A helical minibinder against nuclear transport factor 2

The binder covers a patch of nuclear transport factor 2 from Carpediemonas membranifera where hydrophobic side chains on the strands meet loops bearing polar and charged groups. It is an 89-residue minibinder that reaches this surface with its first two helices. No experimental data stand behind what follows; structures and outcomes alike are computed predictions.

Target sequence: MDELNQVATAFVKYYYEKFDTNRSDLLSLYQPDAMLTFSGDRAQGPEAIMKKLNSLSFRKIAHDIAGLNIQVQPTFNNGMLVVVSGQLIADDDSDHPLMFSQVFTLNNANGQWFILNDVFNLSFV

Starting binder: SKKKRKVVERLMYILDHVEKNGGGNFHILLMLHIAFNAYKDTGDEDFLILIEKIIKLREANQRGDDEEIEKAIEELWEELDYAFKKFEQ

In silico complex, binder last:
């Protein structure tokens, strides 16, 4: 259904725009019991998750938002599974983009979408 | 050369960040990415030695052995310092 794809695409674009420019805005997207697995390291709850995301050593990060591959599937309880793959550039090193995949499970509460699970991995060439 | 030295400085920055602020598997993988691309770009075997030391750190981190992690960090710093001085010229 195109509506689900439109919601997932809008969510993903918002997520990476904020991640790259004002990461603290992502705090409110994570539910209280949300879980992050970030390259194998786990954090639970919005505060621990944001501590992990703010501890990255990038001075500058830019996700290639236009080039993302986004796949979405509905889940139980009016949720969705969002699978993202693509590239990002760390510290203006455009000759050596980092390849990544990221999986979100999202839950709808009162017409708003929140993150339950977030799994991020780097892909090596 | 200046390019090789900048790569070493970037690796030193990441390792210093990890020691001061904590880090995990992500930072180790990032260092591996940087060192591998430096070897691919330059052919300089000093980057192969750095890759080897970063792999040892990754293995120690996966086992969760604090003594092995400390030793791997010390060995990585030693090689970074050596490479930095070598590439200054």

Each mutant is made from the template, the best design so far, and compared with it.

Leu30, on the binder's second helix, rests against target Phe58 and Leu98. With Leu30 to Glu, the predicted interaction suffers greatly. No reliable bound arrangement emerges, probably because a carboxylate is costly to bury against these nonpolar residues.

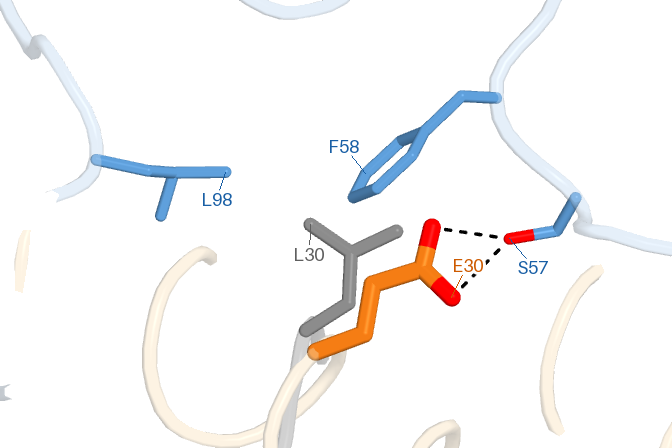
Leu30 to Glu near target Ser57, Phe58 and Leu98, with the old side chain gray, the new one orange and target residues blue. These views use one predicted model apiece and draw its polar contacts as dashes; the text goes by what most predictions agree on, which may be fewer bonds.

Further along that helix, Asn37 lies against target His96. If the binder takes on Asn37 to Gly, its engagement will likely be preserved. The glycine backbone hydrogen bonds to His96, and binder Arg10 gains a bond to the backbone of target Ala90, perhaps offsetting the lost packing. The template keeps Asn37.

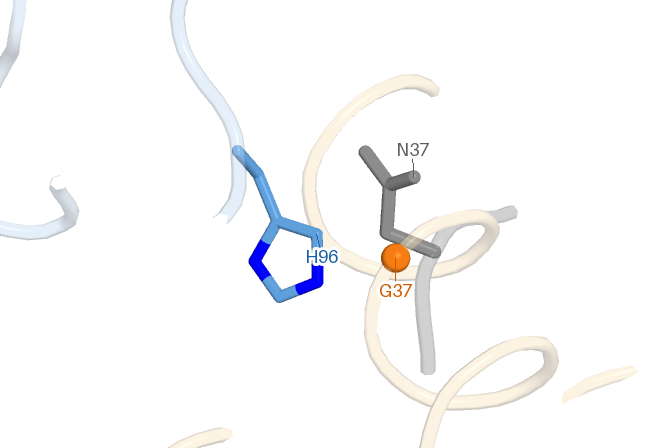
Asn37 to Gly beside target His96.

Binder Phe26, also on the second helix, nestles among target Phe38, Leu56, Phe58, Phe120 and Leu122. The model suggests that Phe26 to Ser severely hinders recognition. The binder finds no convincing placement, presumably because a small hydroxyl side chain leaves this hydrophobic pocket unfilled.

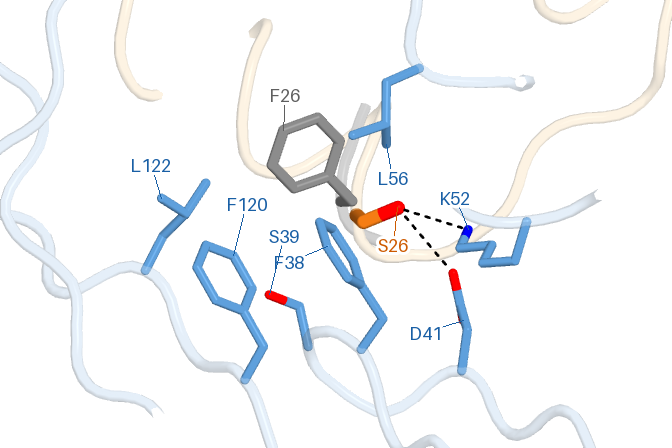
Phe26 to Ser amid target Phe38, Leu56, Phe120 and Leu122.

Leu30 to Tyr again replaces the binder leucine that touches target Phe58 and Leu98. This mutant performs better than the template in the prediction. Tyrosine retains both contacts, adds target Ala90 and hydrogen bonds to target Asp91. Its ring seems to satisfy the nonpolar surface while carrying a hydroxyl to the polar edge. The mutant becomes the template.

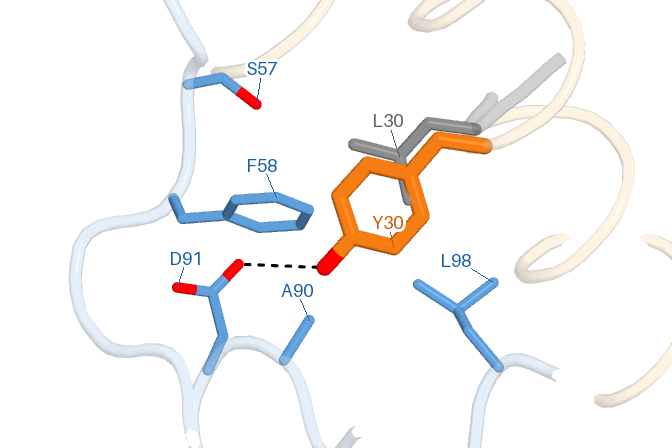
Leu30 to Tyr with target Phe58, Ala90, Asp91 and Leu98.

Ile51, on the binder's third helix, has no lasting contact with the target. Edited by Ile51 to Val, the binder is expected to bind about as strongly. Valine is equally remote, and the template is unchanged.

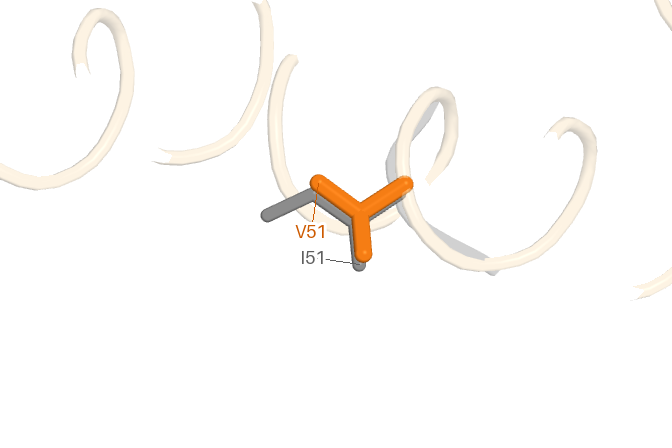
Ile51 to Val, with no target residue close enough to draw.

His27, on the binder's second helix, leans on target Leu56 and Ser57 and hydrogen bonds to the serine's backbone and side chain. The expectation is that His27 to Asp strengthens binding. Aspartate keeps both bonds and the packing on Ser57. Elsewhere, binder Ile14 meets Ser57, binder Asn25 gains packing on target Ser39 and a bond to target Asp41, and binder Gly23 loses its backbone bond to target Lys52. A compact hydrogen bond acceptor may let the binder settle more snugly against this loop. Asp27 is carried forward.

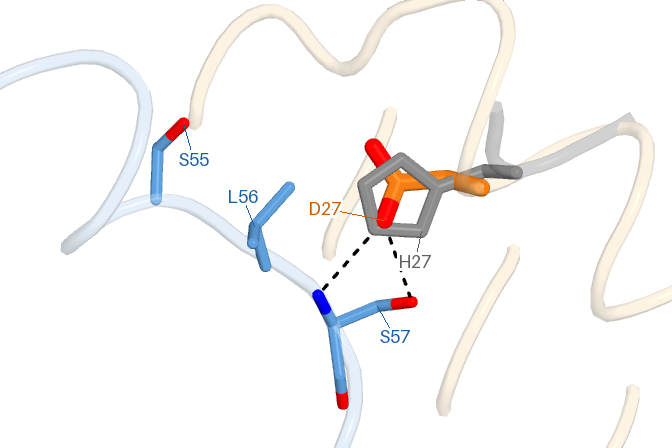
His27 to Asp beside target Ser55, Leu56 and Ser57.

Asp66, on the binder's fourth helix, sits away from the target. With Asp66 to Glu, the modelled interaction is essentially unaffected. The longer acid finds no partner either and is not retained.

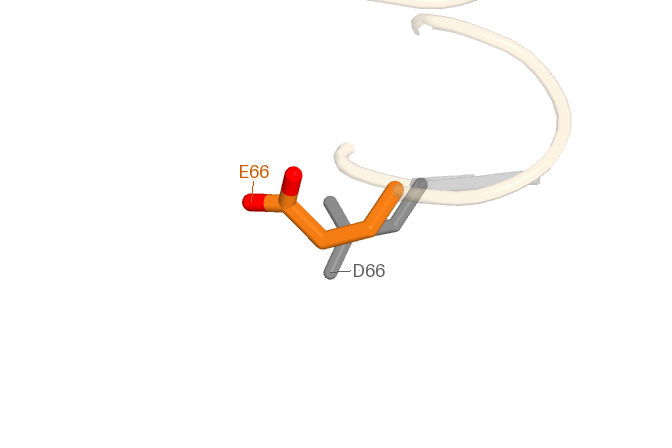
Asp66 to Glu, with no target residue nearby.

Ile51 to Val recurs on the present template, where the isoleucine is still clear of the target. Engagement will likely be preserved, as before. Valine again makes no steady contact, and Ile51 stays.

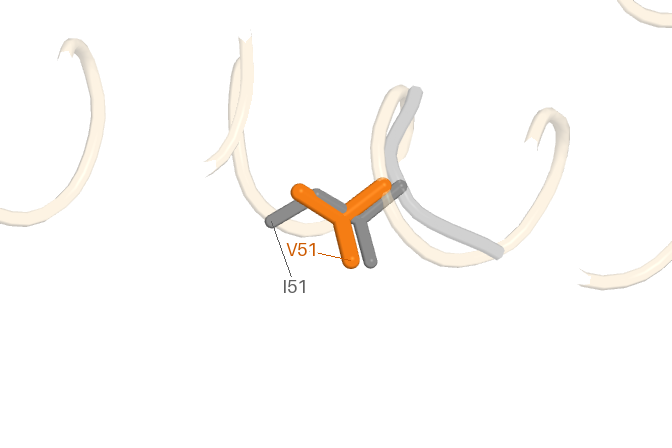
Ile51 to Val, out of reach of the target.

Glu67 to Lys reverses a charge on the binder's fourth helix, outside the interface. The model suggests little effect on recognition. Lysine is probably too distant from the target for its charge to matter, and Glu67 remains.

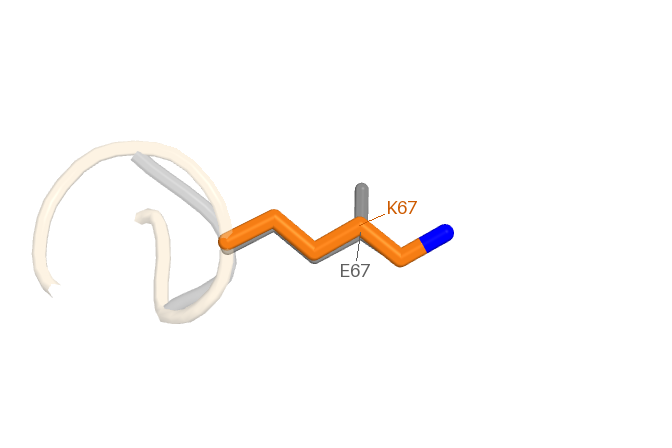
Glu67 to Lys, with no target residue in range.

Asp27 to Leu replaces the binder residue that packs and hydrogen bonds with target Ser57. The computed performance is far worse than the template's. Leucine only grazes target Ser55 and Ser57, and binder Ile14 loses its contact with Ser57. Unlike histidine and aspartate, leucine has no side-chain group to bond with the loop, which likely explains the loss.

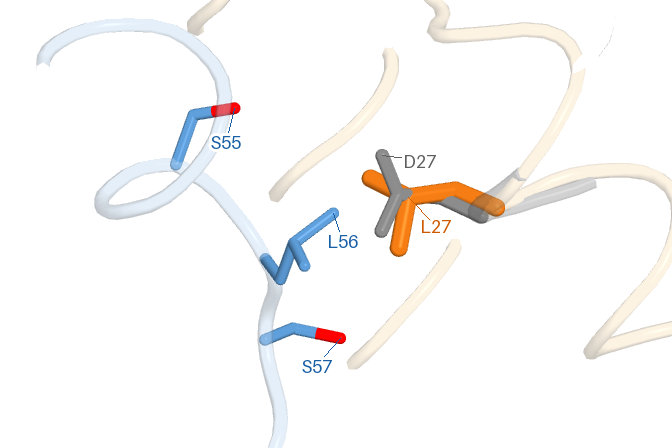
Asp27 to Leu beside target Ser55, Leu56 and Ser57.

Tyr13, on the binder's first helix, lies against target Arg59. With Tyr13 to His, the binder is predicted to bind about as strongly. Histidine holds no steady contact, which implies that the tyrosine's packing contributes little. The template stands.

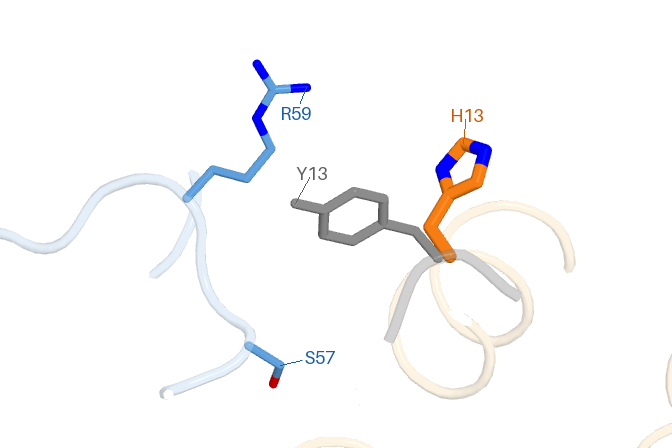
Tyr13 to His near target Ser57 and Arg59.

Phe26 to Leu alters the binder residue seated in the target's hydrophobic pocket. The forecast is that binding weakens sharply. Leucine still touches target Phe38, Phe58, Phe120 and Leu122 but misses Leu56. Hydrophobicity alone seems insufficient without the ring's size and flat shape.

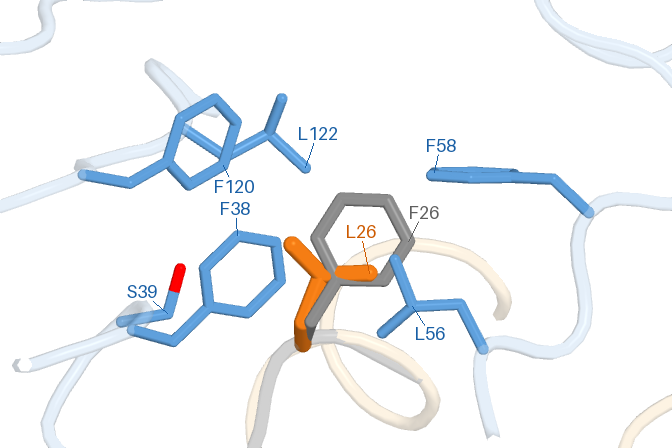
Phe26 to Leu amid target Phe38, Leu56, Phe58, Phe120 and Leu122.

Phe36, on the binder's second helix, makes no persistent contact with the target. With Phe36 to Lys, the predicted interaction benefits. Lysine makes none either, so the contacts do not explain the gain, although a charged side chain may suit an exposed position better. Lys36 joins the template.

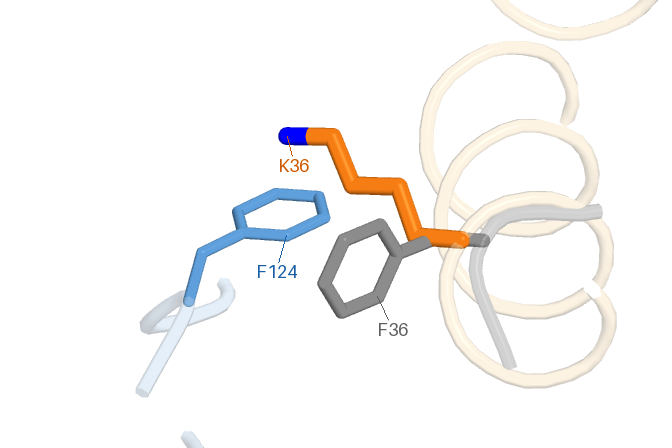
Phe36 to Lys near target Phe124.

Phe26 to His puts a different ring among target Phe38, Leu56, Phe58, Phe120 and Leu122. If the binder takes on this mutation, its engagement will likely be badly impaired. Histidine touches all the same residues, while binder Asn25 loses its packing on target Ser39. Burying polar nitrogens is the probable cost. Together with serine and leucine, this suggests that the pocket needs a side chain both large and nonpolar.

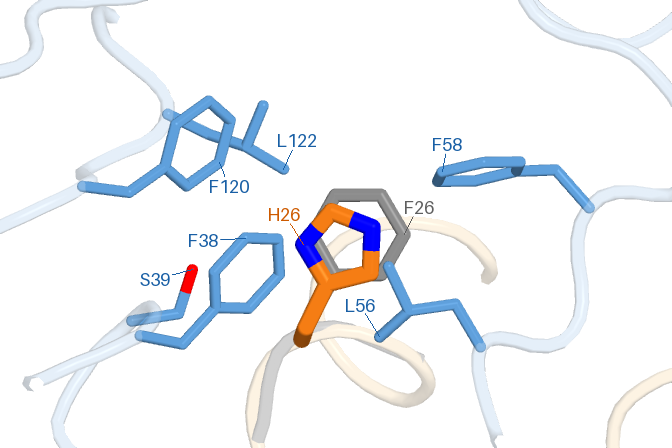
Phe26 to His amid target Phe38, Leu56, Phe58, Phe120 and Leu122.

Binder Tyr30 covers target Phe58, Ala90 and Leu98 and bonds to target Asp91. The model suggests that Tyr30 to Lys greatly hinders recognition. Lysine forms a salt bridge with Asp91 and a bond to the backbone of target Ser57, but the hydrophobic packing disappears. Binder Arg10 also pairs with Asp91 while losing its packing on target Asp93, and binder Asp27 no longer packs on Ser57. Since glutamate also fares badly, a charge of either sign seems a poor substitute for nonpolar contact here.

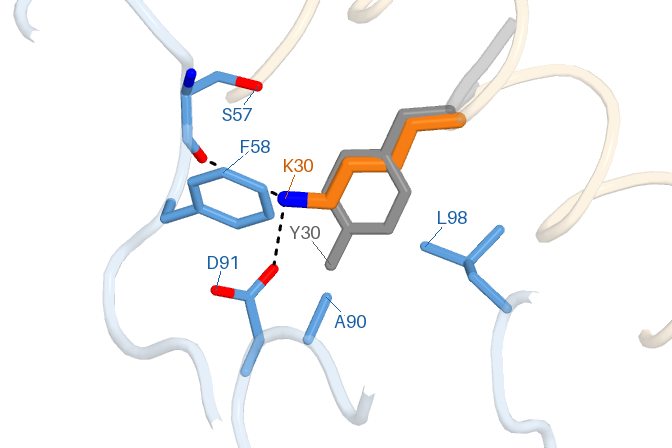
Tyr30 to Lys with target Ser57, Phe58, Ala90, Asp91 and Leu98.

The binder's own Asp41, late in its second helix, hydrogen bonds to target His96. The Asp41 to Gln mutant performs far worse than the template in the prediction. Glutamine keeps a bond to His96, though binder Arg10 loses its packing on target Asp93. These small shifts hardly explain so large a drop; aspartate's charge or shorter reach may matter.

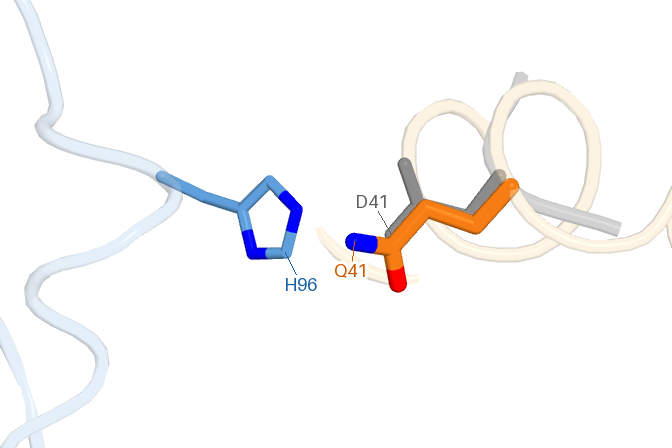
Binder Asp41 to Gln beside target His96.

Tyr13 to Arg replaces the binder ring that rests on target Arg59. The binder is expected to bind about as strongly. Arginine packs on Arg59, bonds to the backbone of target Ser57 and forms a salt bridge with target Asp91. Repulsion from Arg59 may cancel these gains, or, as histidine suggests, the position may simply matter little. Tyr13 stays.

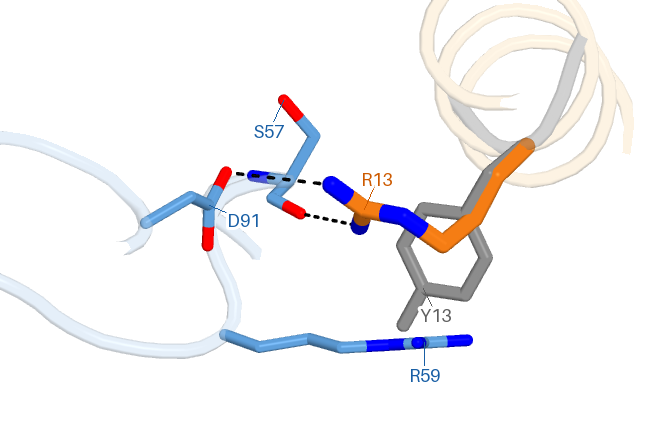
Tyr13 to Arg with target Ser57, Arg59 and Asp91.

Lys53, on the binder's third helix, does not engage the target. The expectation is that Lys53 to Leu leaves binding about the same. Leucine also stays outside the interface and is not adopted.

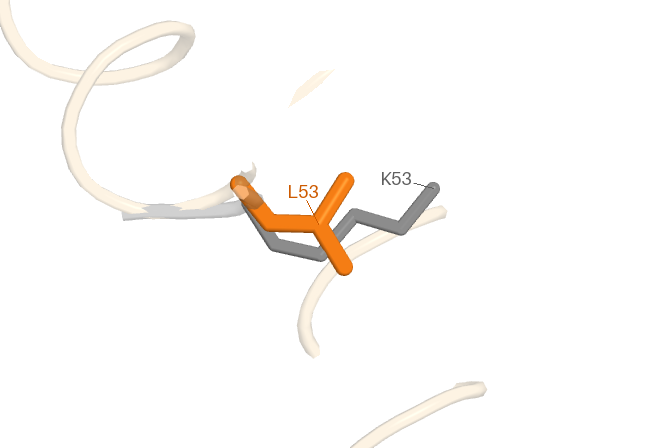
Lys53 to Leu, with no target residue close enough to draw.

Arg10, on the binder's first helix, packs on target Asp93 and forms a salt bridge with it. With Arg10 to His, the modelled interaction is largely unaffected. Histidine instead packs and hydrogen bonds with target Asp91, apparently an even trade along the same acidic loop. The template keeps Arg10.

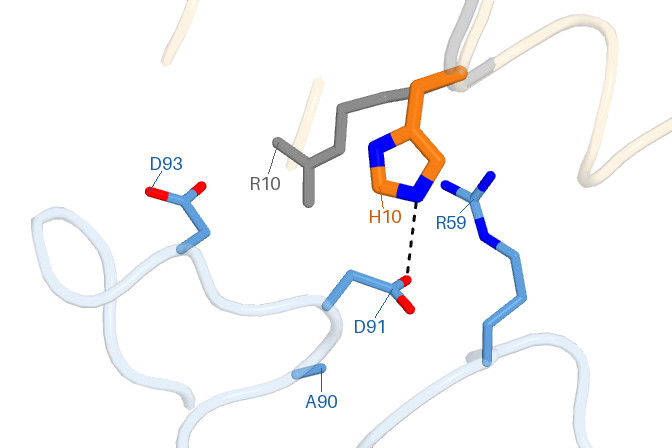
Arg10 to His with target Arg59, Ala90, Asp91 and Asp93.

The best design combines Leu30 to Tyr, His27 to Asp and Phe36 to Lys. It is predicted to bind far better than the starting binder, with a confidently modelled interface.

Best design: SKKKRKVVERLMYILDHVEKNGGGNFDILYMLHIAKNAYKDTGDEDFLILIEKIIKLREANQRGDDEEIEKAIEELWEELDYAFKKFEQ

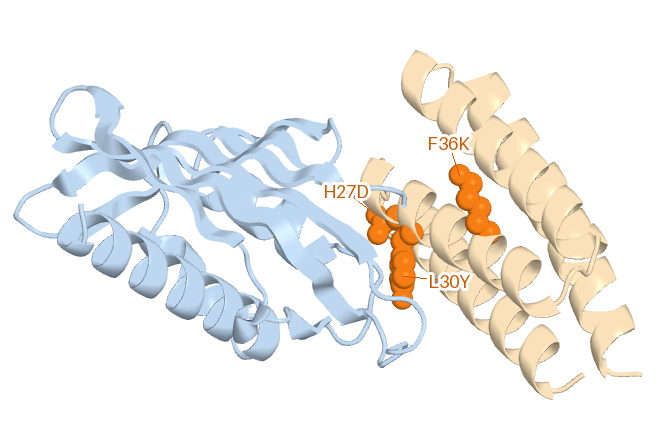
The whole final complex, with the target pale blue, the binder pale orange and side chains that differ from the start as orange spheres.

The predictions favor an interface carried by the binder's second helix. Position 26 calls for phenylalanine in the pocket of target Phe38, Leu56, Phe58, Phe120 and Leu122. Position 30 needs nonpolar bulk over target Phe58 and Leu98, best supplied among the residues tried by tyrosine, which also reaches target Asp91. Position 27 wants a hydrogen bonding partner for target Ser57, preferably aspartate. Aspartate is also favored at binder position 41, opposite target His96, and lysine over phenylalanine at 36, for less certain reasons. Binder positions 10, 13 and 37 tolerate the changes tried, as do the remote sites on the third and fourth helices.

The models argue against a smaller or more polar residue at 26, a charge at 30, a purely hydrocarbon side chain at 27 and glutamine at 41. On this surface, they favor polar bonds that add to the hydrophobic packing without displacing it.